# Mutating a minibinder against a GNAT family acetyltransferase

The target is a GNAT family acetyltransferase from Actinomycetaceae.

Target sequence: MAIKIVNEASKVVVDGMNRLLPQLSSSATSMSEEDVARFLEQPSTTLFVYTPDDDPDNILGMLTLVVFEIPTGIRAWVEDVVVAEETRGQGAGRQLVDASVEYAHKIGAKTVDLTSRPTREAANRLYRRTGFEQRETNVYRYNC

Starting binder: GKKLSPEEREERIEYLKDRVRVLIEFLRRNLRKLKRKMKRLRRALKRGASRAEIRRDARAVRAHMKFIRRQLKILRAVQAELAAVSQ

Modelled complex:
């Protein structure tokens, strides 16, 4: 199994993302190749994918890393972590998270943040094992 | 502040070399992203797109250029540290 960074939109990437997106949100709509290209062109985003060594076109997991600069430093956030159901329990999530955190650190981020619902016990165990600490802070959402 | 053992110094050098490599690839990826963004702007101009669309695309190009300049500063700082530790 390998972790790769996606550089360009392609049919393989678009199809792989569209297979995984419904697991993130039941209301997710398919992305066109143009949608994926616009997503990948953002300077702040890096898309990591999890693929078999003998079938690199088979995208079995993905993670979006967002790295941006504000006056207090370079920040990084992990978003939209998803692993194909048939691959769960094989360490895919850990490999994606580890790769993204190492990458963020090397490009200058001092910290990597994420949010996770308290009820997502398996995900929360994964984040602790990969080195994340739960912060005492509030997360507020404004619905527009 | 502490002096590095020969082994610690060598580990630091390898780490910094790896950081330089990763930063260069990150910048190369972002230069490709910028080229595509500029191509989108040129197509919008040729198509006669609205003034609002043109301004939005131009702002995105300028913001992306600024981001690249900041990342170049980081790369130069890491290269300077690597040079200093290597002496």
């Amino acid at each position: 199994m390998a972790i790769k960074i996606v550089n360009e939109a392609s049919k393989v990437v678009v199809d792989g993302m569209n297979r995984l997106l419904p697991q993130l949100s039941s209301s997710a709509t398919s992305m066109s190749e143009e949608d994926v290209a616009r997503f990948l062109e953002q300077p702040s985003t890096t898309l990591f994918v999890y693929t078999p060594d003998d079938d690199p076109d088979n995208i079995l997991g993905m993670l979006t890393l967002v790295v941006f600069e504000i006056p207090t430093g370079i920040r990084a956030w992990v978003e939209d972590v998803v692993v194909a159901e048939e691959t769960r329990g094989q360490g895919a999530g850990r490999q994606l998270v580890d790769a993204s955190v190492e990458y963020a650190h090397k490009i200058g981020a001092k910290t990597v943040d994420l949010t996770s619902r308290p009820t997502r016990e398996a995900a929360n165990r994964l984040y602790r094992r990969t080195g994340f600490e739960q912060r005492e802070t509030n997360v507020y959402r404004y619905n527009c | 502040g502490k002096k590095l053992s020969p082994e610690e110094r060598e580990e630091r050098i390898e780490y910094l070399k790896d950081r330089v490599r990763v930063l260069i690839e990150f910048l190369r990826r972002n230069l490709r992203k910028l080229k595509r963004k500029m191509k989108r702007l040129r197509r919008a101009l040729k198509r006669g797109a609205s003034r609002a669309e043109i301004r939005r695309d131009a702002r995105a190009v300028r913001a992306h250029m600024k981001f690249i300049r900041r990342q170049l500063k980081i790369l130069r700082a890491v290269q300077a540290e690597l040079a200093a530790v290597s002496q």

All structures and binding outcomes here are computed predictions, not measurements.

## Variant 1: R29M

R29M, in the binder's first helix, ranks about the same as the starting design, which remains the running best. Methionine removes a positive charge while keeping a long, flexible side chain. Neither sequence is placed reliably on the target, so there are no trustworthy contacts to compare.

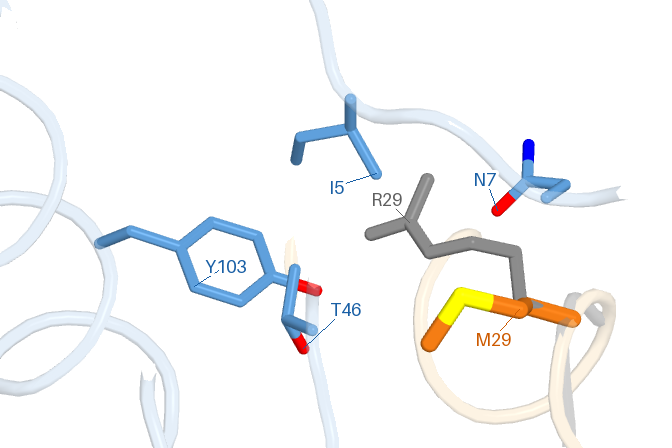
R29M near target I5, N7, T46 and Y103, with the old side chain in gray, the new one in orange and target residues in blue. Each close-up shows one of several predicted models, with close polar atoms joined by dashes; a bond that most other predictions lack is treated as absent in the text.

## Variant 2: N30D+R40L

N30D+R40L ranks worse and is dropped. Both mutations make the first helix less positive, one by adding an acid and the other by replacing arginine with a hydrophobic residue. The binding mode is still uncertain, so contacts cannot explain the decline.

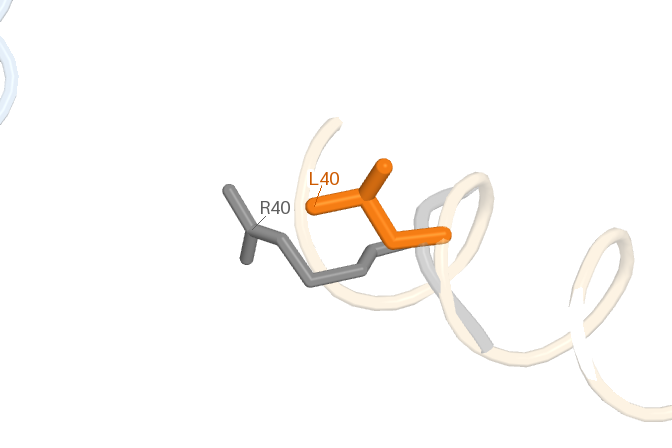
R40L, with the old binder laid onto the new pose and no target residue close enough to draw.

## Variant 3: Q71F

With Q71F, in the second helix, predicted binding is greatly improved, and this variant becomes the running best. The binder now has a well-defined position on the target, with F71 resting against target I74 and I107.

These isoleucines, one from a strand and one from a helix, offer a hydrophobic surface with little for a glutamine amide to hydrogen-bond to. A large nonpolar ring can cover both, which probably gives the binder an anchor.

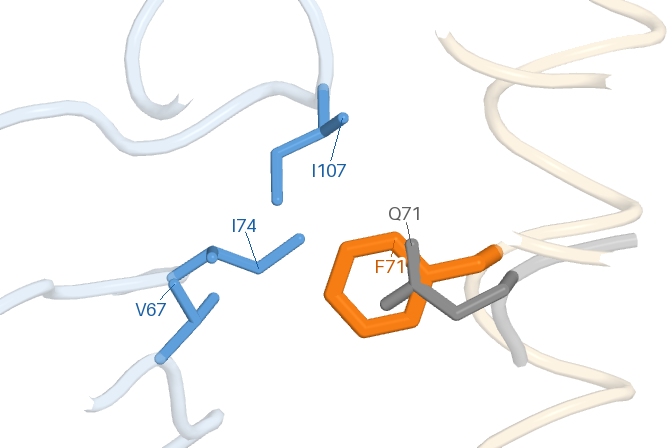
Q71F beside target V67, I74 and I107.

## Variant 4: A84E

A84E leaves predicted binding essentially unchanged and is not kept. Binder position 84, near the end of the second helix, makes no lasting contact with the target as either alanine or glutamate. Elsewhere, binder R40 gains a contact with target R38, without evident benefit.

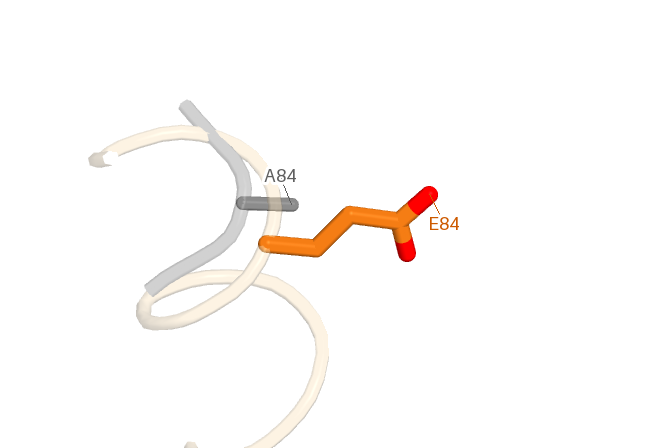
A84E, with no target residue near enough to show.

## Variant 5: L23V+F67L

L23V+F67L ranks far worse than the running best. Before the change, binder L23 in the first helix sits against target I107, and binder F67 in the second lies on target P43. The smaller V23 only grazes target K106 and I107, and L67 scarcely reaches the proline.

Both replacements are still hydrophobic, so the likely problem is lost size and fit. How the cost divides between them is unresolved.

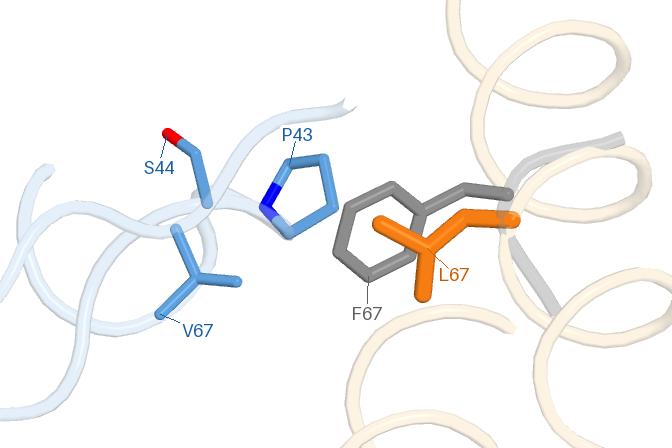
F67L near target P43, S44 and V67.

## Variant 6: K33P

Predicted binding is reduced by K33P, and the mutation is discarded. Binder K33, in the first helix, hydrogen-bonds to the backbone of target L40, Q42 and T45 and lies against target E41. Proline retains only the E41 contact. New contacts from binder N30 to target P43 and from binder R32 to target E8, including a salt bridge, do not compensate.

Lysine's amino group suits the backbone carbonyls left exposed where a target helix ends. Proline has no donor to offer them, which probably explains the loss, and it may also distort the binder's helix.

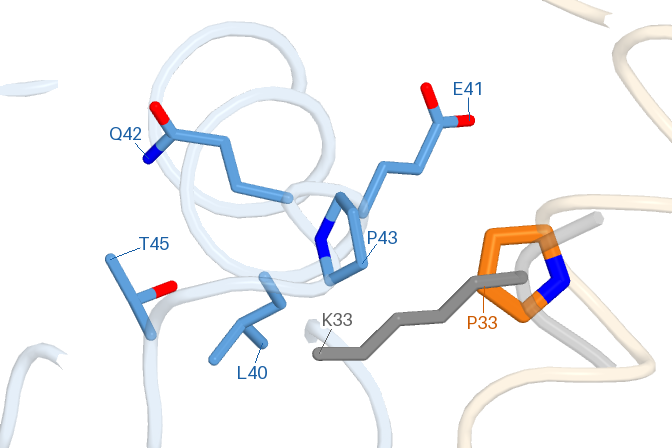
K33P with target L40, E41, Q42, P43 and T45.

## Variant 7: R40P+F67L

R40P+F67L ranks worse, so the running best stands. Binder R40 forms a salt bridge with target E41, whereas P40 has no stable partner. L67 again makes only marginal contact with target P43. Packing is also lost between binder F26 and target Y103, and between binder I74 and the target's own I74.

Both variants containing F67L fall behind, which suggests that the ring matters, although neither tests it alone.

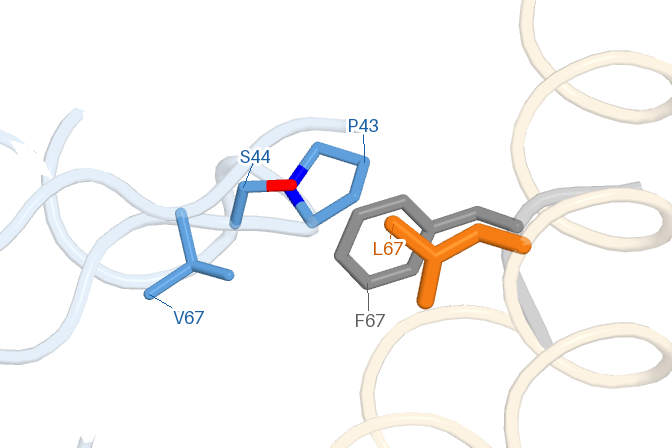
F67L in this variant, with target P43, S44 and V67.

## Variant 8: D18F

D18F sharply reduces predicted binding and is rejected. Binder D18, in the first helix, lies against target K106 and forms a salt bridge with it. Phenylalanine touches target E102 and K106 but cannot pair with either charge. Farther away, binder F71 loses target I107, and binder I74 loses target I74.

The salt bridge may therefore help hold the binder in a position that lets the second helix pack well.

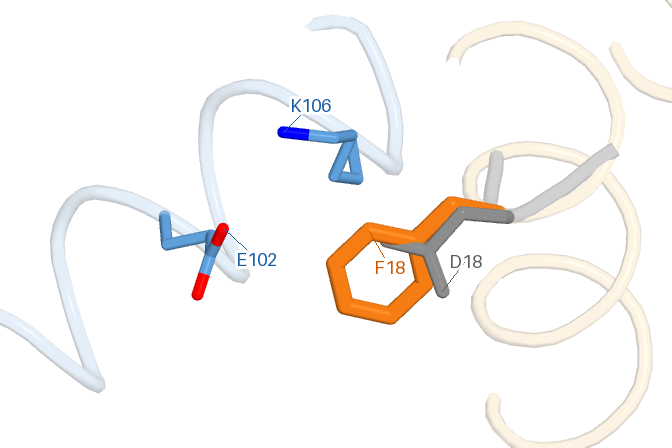
D18F beside target E102 and K106.

## Variant 9: R19S+N30Q

R19S+N30Q, both in the first helix, ranks level with the running best and is not carried forward. Binder S19 keeps arginine's hydrogen bond to the backbone of target K106 but loses its packing there, while binder Y15 gains contact with that lysine. Binder N30 only brushes target P43; the longer Q30 rests on it and hydrogen-bonds to its backbone.

A gain at one position may offset a loss at the other, or both mutations may be nearly neutral.

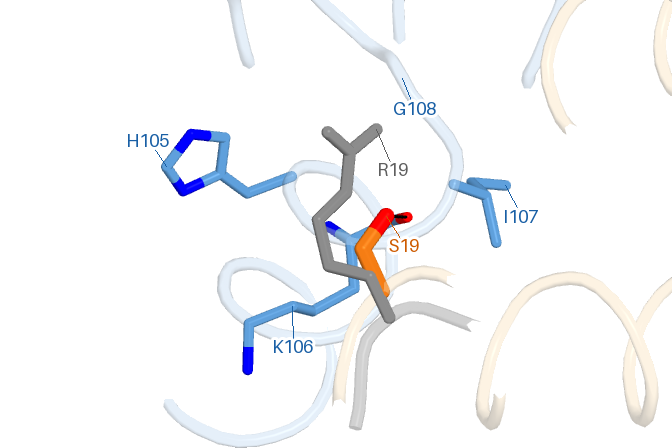
R19S near target H105, K106, I107 and G108.

## Variant 10: V22I+R36Y

Predicted binding is about the same with V22I+R36Y, and neither first-helix mutation is kept. Binder I22 contacts target Y103 and K106 just as valine does. Y36 gives up arginine's salt bridge to target E8 and its contact with target E41. Binder Y15 gains packing on target K106 as binder D18 loses it, and the contact between the two chains' I74 residues disappears.

The result suggests that binder position 22 has room for an extra carbon and that the bridge from R36 is dispensable.

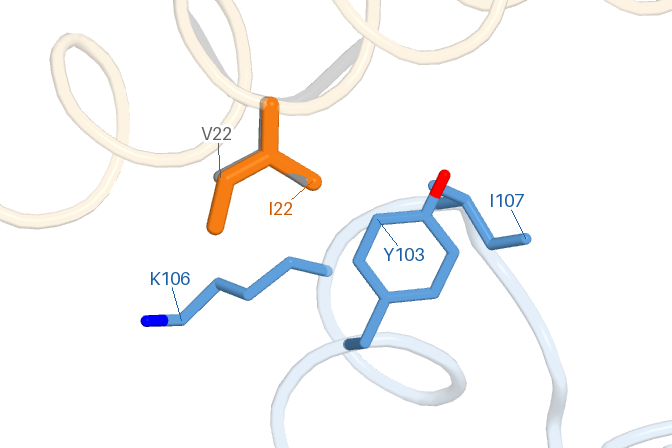
V22I with target Y103, K106 and I107.

## Variant 11: K33R+R36P

K33R+R36P makes no clear difference to the ranking, and the running best is retained. Binder R33 preserves the hydrogen bonds to the backbone of target L40, Q42 and T45, and lies against L40 as well as E41. Binder P36 loses the salt bridge to target E8 and hardly meets target E41, while binder N30 settles onto target P43.

Arginine appears able to do lysine's job. Since this helix tolerates a proline one turn away, the missing hydrogen bonds become a more plausible explanation for K33P.

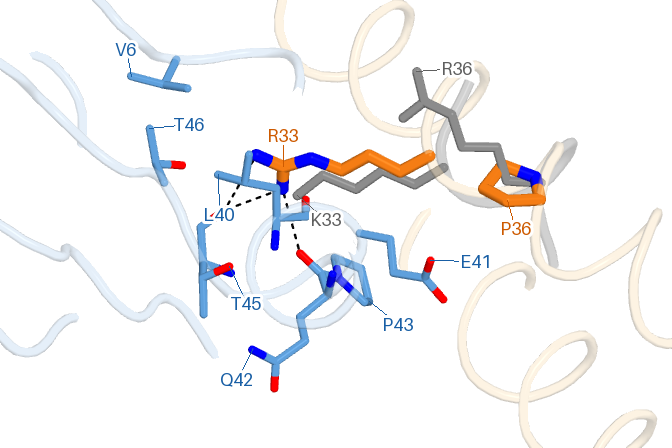
K33R+R36P near target V6, L40, E41, Q42, P43, T45 and T46.

## Variant 12: N30Q+I74V

N30Q+I74V ranks better, and both mutations join Q71F in the running best. Binder Q30 again turns a glancing contact with target P43 into packing and a backbone hydrogen bond. In the second helix, binder I74 lies against target I74, whereas the smaller V74 only skims target I74, I107 and G108.

Glutamine's extra reach is the visible gain, but N30Q brings no improvement when paired with R19S. Either R19S masks its benefit or valine contributes here, perhaps by easing the fit near binder F71. These pairs do not separate the possibilities.

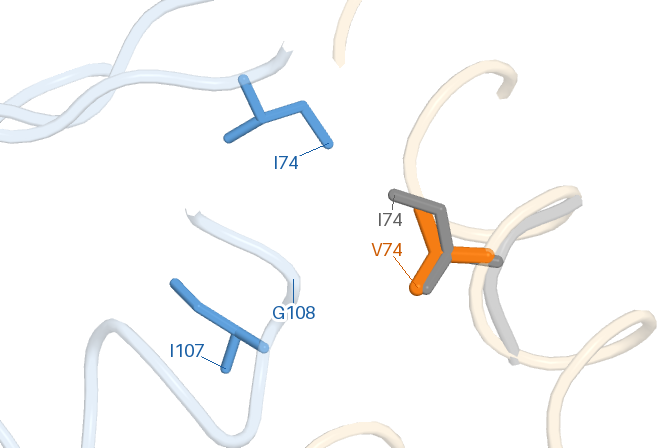
Binder I74V beside target I74, I107 and G108.

## Variant 13: Y15F+H64Q

Y15F+H64Q improves predicted binding, and the pair is carried forward. In the first helix, binder Y15 hydrogen-bonds to target H105; F15, lacking the hydroxyl, packs against it instead. In the second helix, Q64 maintains histidine's contact with target P43.

Other contacts shift as well. Binder R29 gains packing on target N7, binder K37 hydrogen-bonds to the backbone of target E41, and binder F67 reaches target S44. Binder R36 loses its bridge to target E8. The benefit may come from this broader adjustment and cannot be assigned to either mutation.

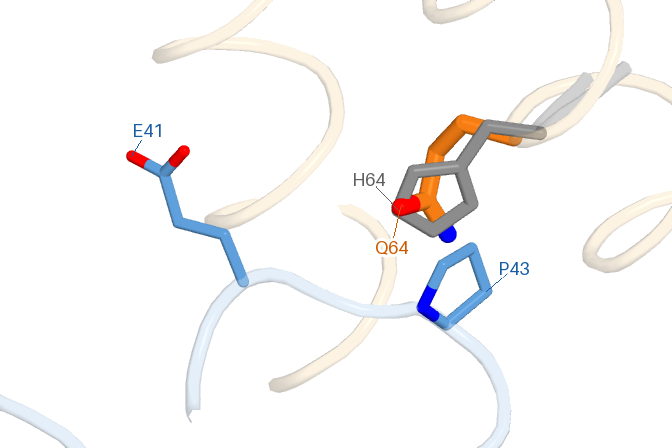
H64Q near target E41 and P43.

## Variant 14: F15Y+F71R

F15Y+F71R ranks far worse and is discarded. In the running best, binder F15 contacts target H105, and binder F71 nestles among target V67, I74 and I107. The variant no longer has a reliable placement at all.

F71R is the likelier cause, because earlier designs with Y15 dock in a defined way. Arginine would bring a charge into a hydrophobic patch, consistent with the poor showing of polar glutamine at this position.

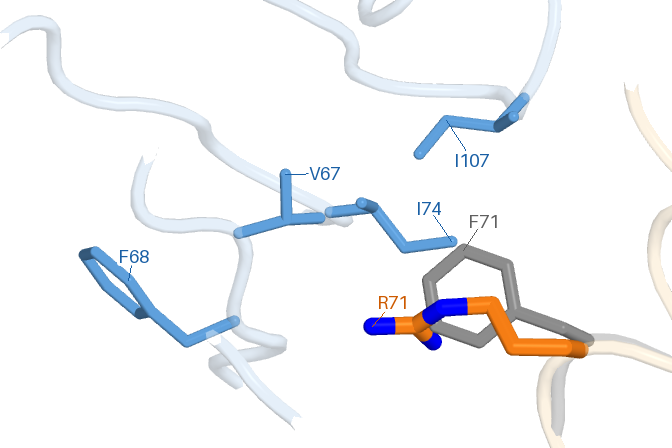
F71R laid onto the earlier design's pose, with target V67, F68, I74 and I107.

## Variant 15: R19W+F26L

With R19W+F26L, predicted binding is greatly reduced, and the running best stays. Binder R19 lies along target K106 and hydrogen-bonds to its backbone, while binder F26 covers target Y103 and I107. After these first-helix mutations, the binding mode becomes uncertain.

Tryptophan may be too bulky for a site that accepts arginine or serine, and leucine may underfill the space left by the ring. Either or both could be responsible.

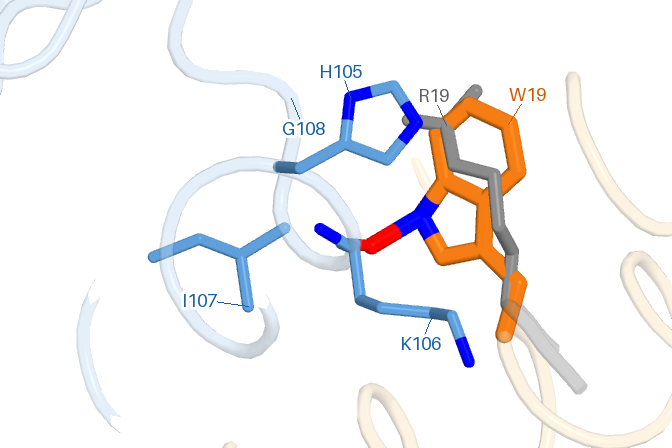
R19W with target H105, K106, I107 and G108.

## Variant 16: L23R

L23R ranks worse and is not adopted. Like leucine, binder R23 contacts target I107, and it adds a hydrogen bond to the backbone of target K106. However, binder R19 loses its own bond to that backbone and bonds to target H105, which binder F15 no longer packs against. Binder V74 gains contact with target I74.

The new hydrogen bond thus seems merely to replace an existing one, while putting a charge beside a hydrophobic patch.

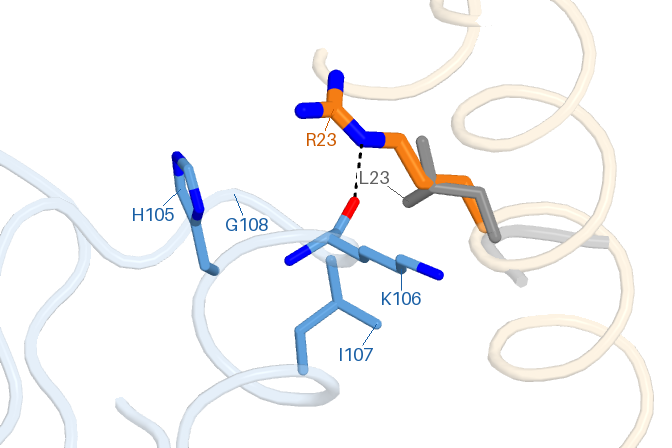
L23R near target H105, K106, I107 and G108.

## Variant 17: Q30I+K33L

Q30I+K33L brings a large reduction in predicted binding and is dropped. Binder I30 still touches target P43, and binder L33 touches target E41 and P43, but the hydrogen bonds to the backbone of target L40, Q42, P43 and T45 are gone. Binder R29 leaves target I5 and N7 to bond with the T45 backbone and T46, and binder R36 regains its bridge to target E8.

Although the mutations are not separated, the likely lesson matches K33P: nonpolar side chains can cover this backbone but cannot satisfy its carbonyls.

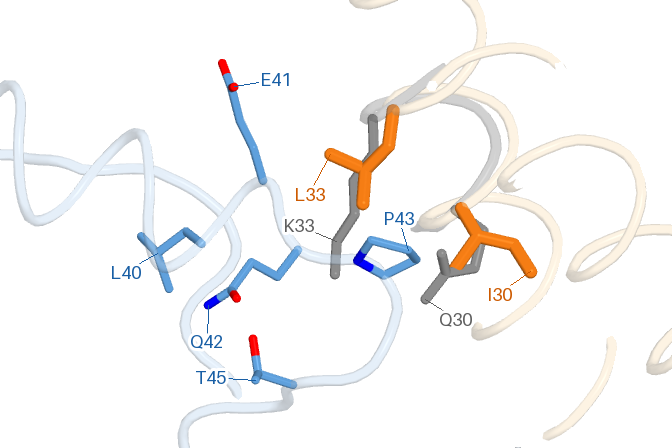
Q30I+K33L beside target L40, E41, Q42, P43 and T45.

## Variant 18: R36M

R36M leaves predicted binding effectively unchanged and is not kept. Binder R36 forms a salt bridge with target E41 in the running best, while methionine finds no consistent partner. Together with the tyrosine and proline variants, this suggests that position 36 contributes little, perhaps because water competes for its salt bridges.

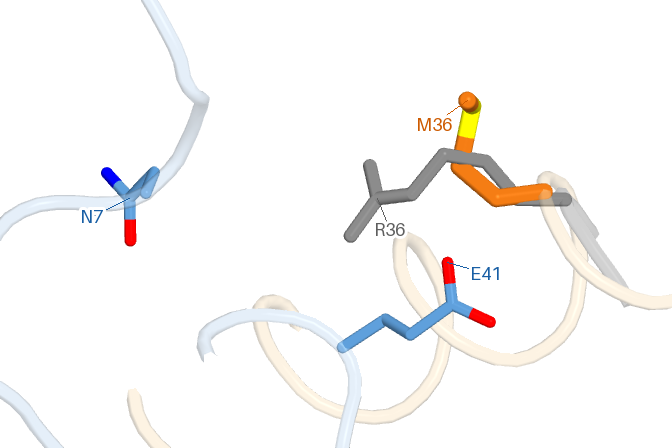
R36M near target N7 and E41.

## The final design

The overall best is variant 13, carrying Y15F+N30Q+H64Q+Q71F+I74V. It ranks far better than the start and has a confidently predicted interface.

Final binder: GKKLSPEEREERIEFLKDRVRVLIEFLRRQLRKLKRKMKRLRRALKRGASRAEIRRDARAVRAQMKFIRRFLKVLRAVQAELAAVSQ

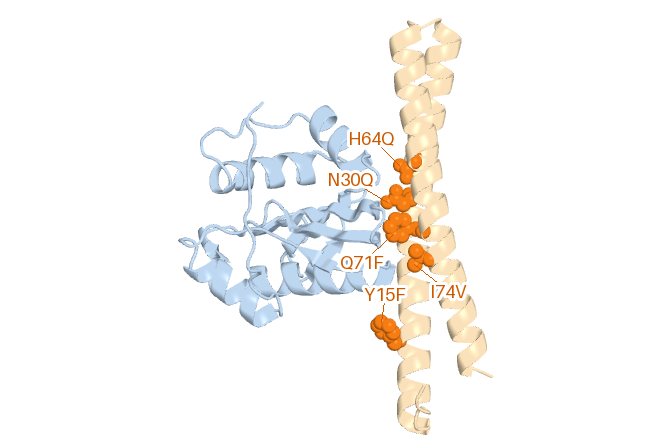
The final complex, with the target in pale blue, the binder in pale orange and side chains that differ from the start as orange spheres.

## What this target wants from a binder

The predictions favor a large hydrophobic anchor on target V67, I74 and I107. Binder F71 supplies it, and Q71F is the only mutation that improves the ranking when tested alone. Binder V22, L23 and F26 extend the nonpolar face over target Y103, K106 and I107. At its edge, the favored arrangement has an acid at binder position 18 paired with target K106, binder R19 bonded to that lysine's backbone, and binder F15 against target H105.

Along target L40 to T45, the predictions favor long hydrogen-bond donors: lysine or arginine at binder position 33 and, less certainly, glutamine at 30. Binder F67 and Q64 cover target P43. Binder R29 meets target I5 and N7, K37 and R40 engage target E41, and R70 pairs with target E69, though the individual value of these contacts is not established. Binder positions 36 and 84 tolerate the substitutions tried.

The rankings argue against putting charges into the hydrophobic patch, replacing the polar partners at binder positions 18 and 33 with nonpolar residues, and, on the evidence of paired mutations, shrinking binder L23, F26 or F67.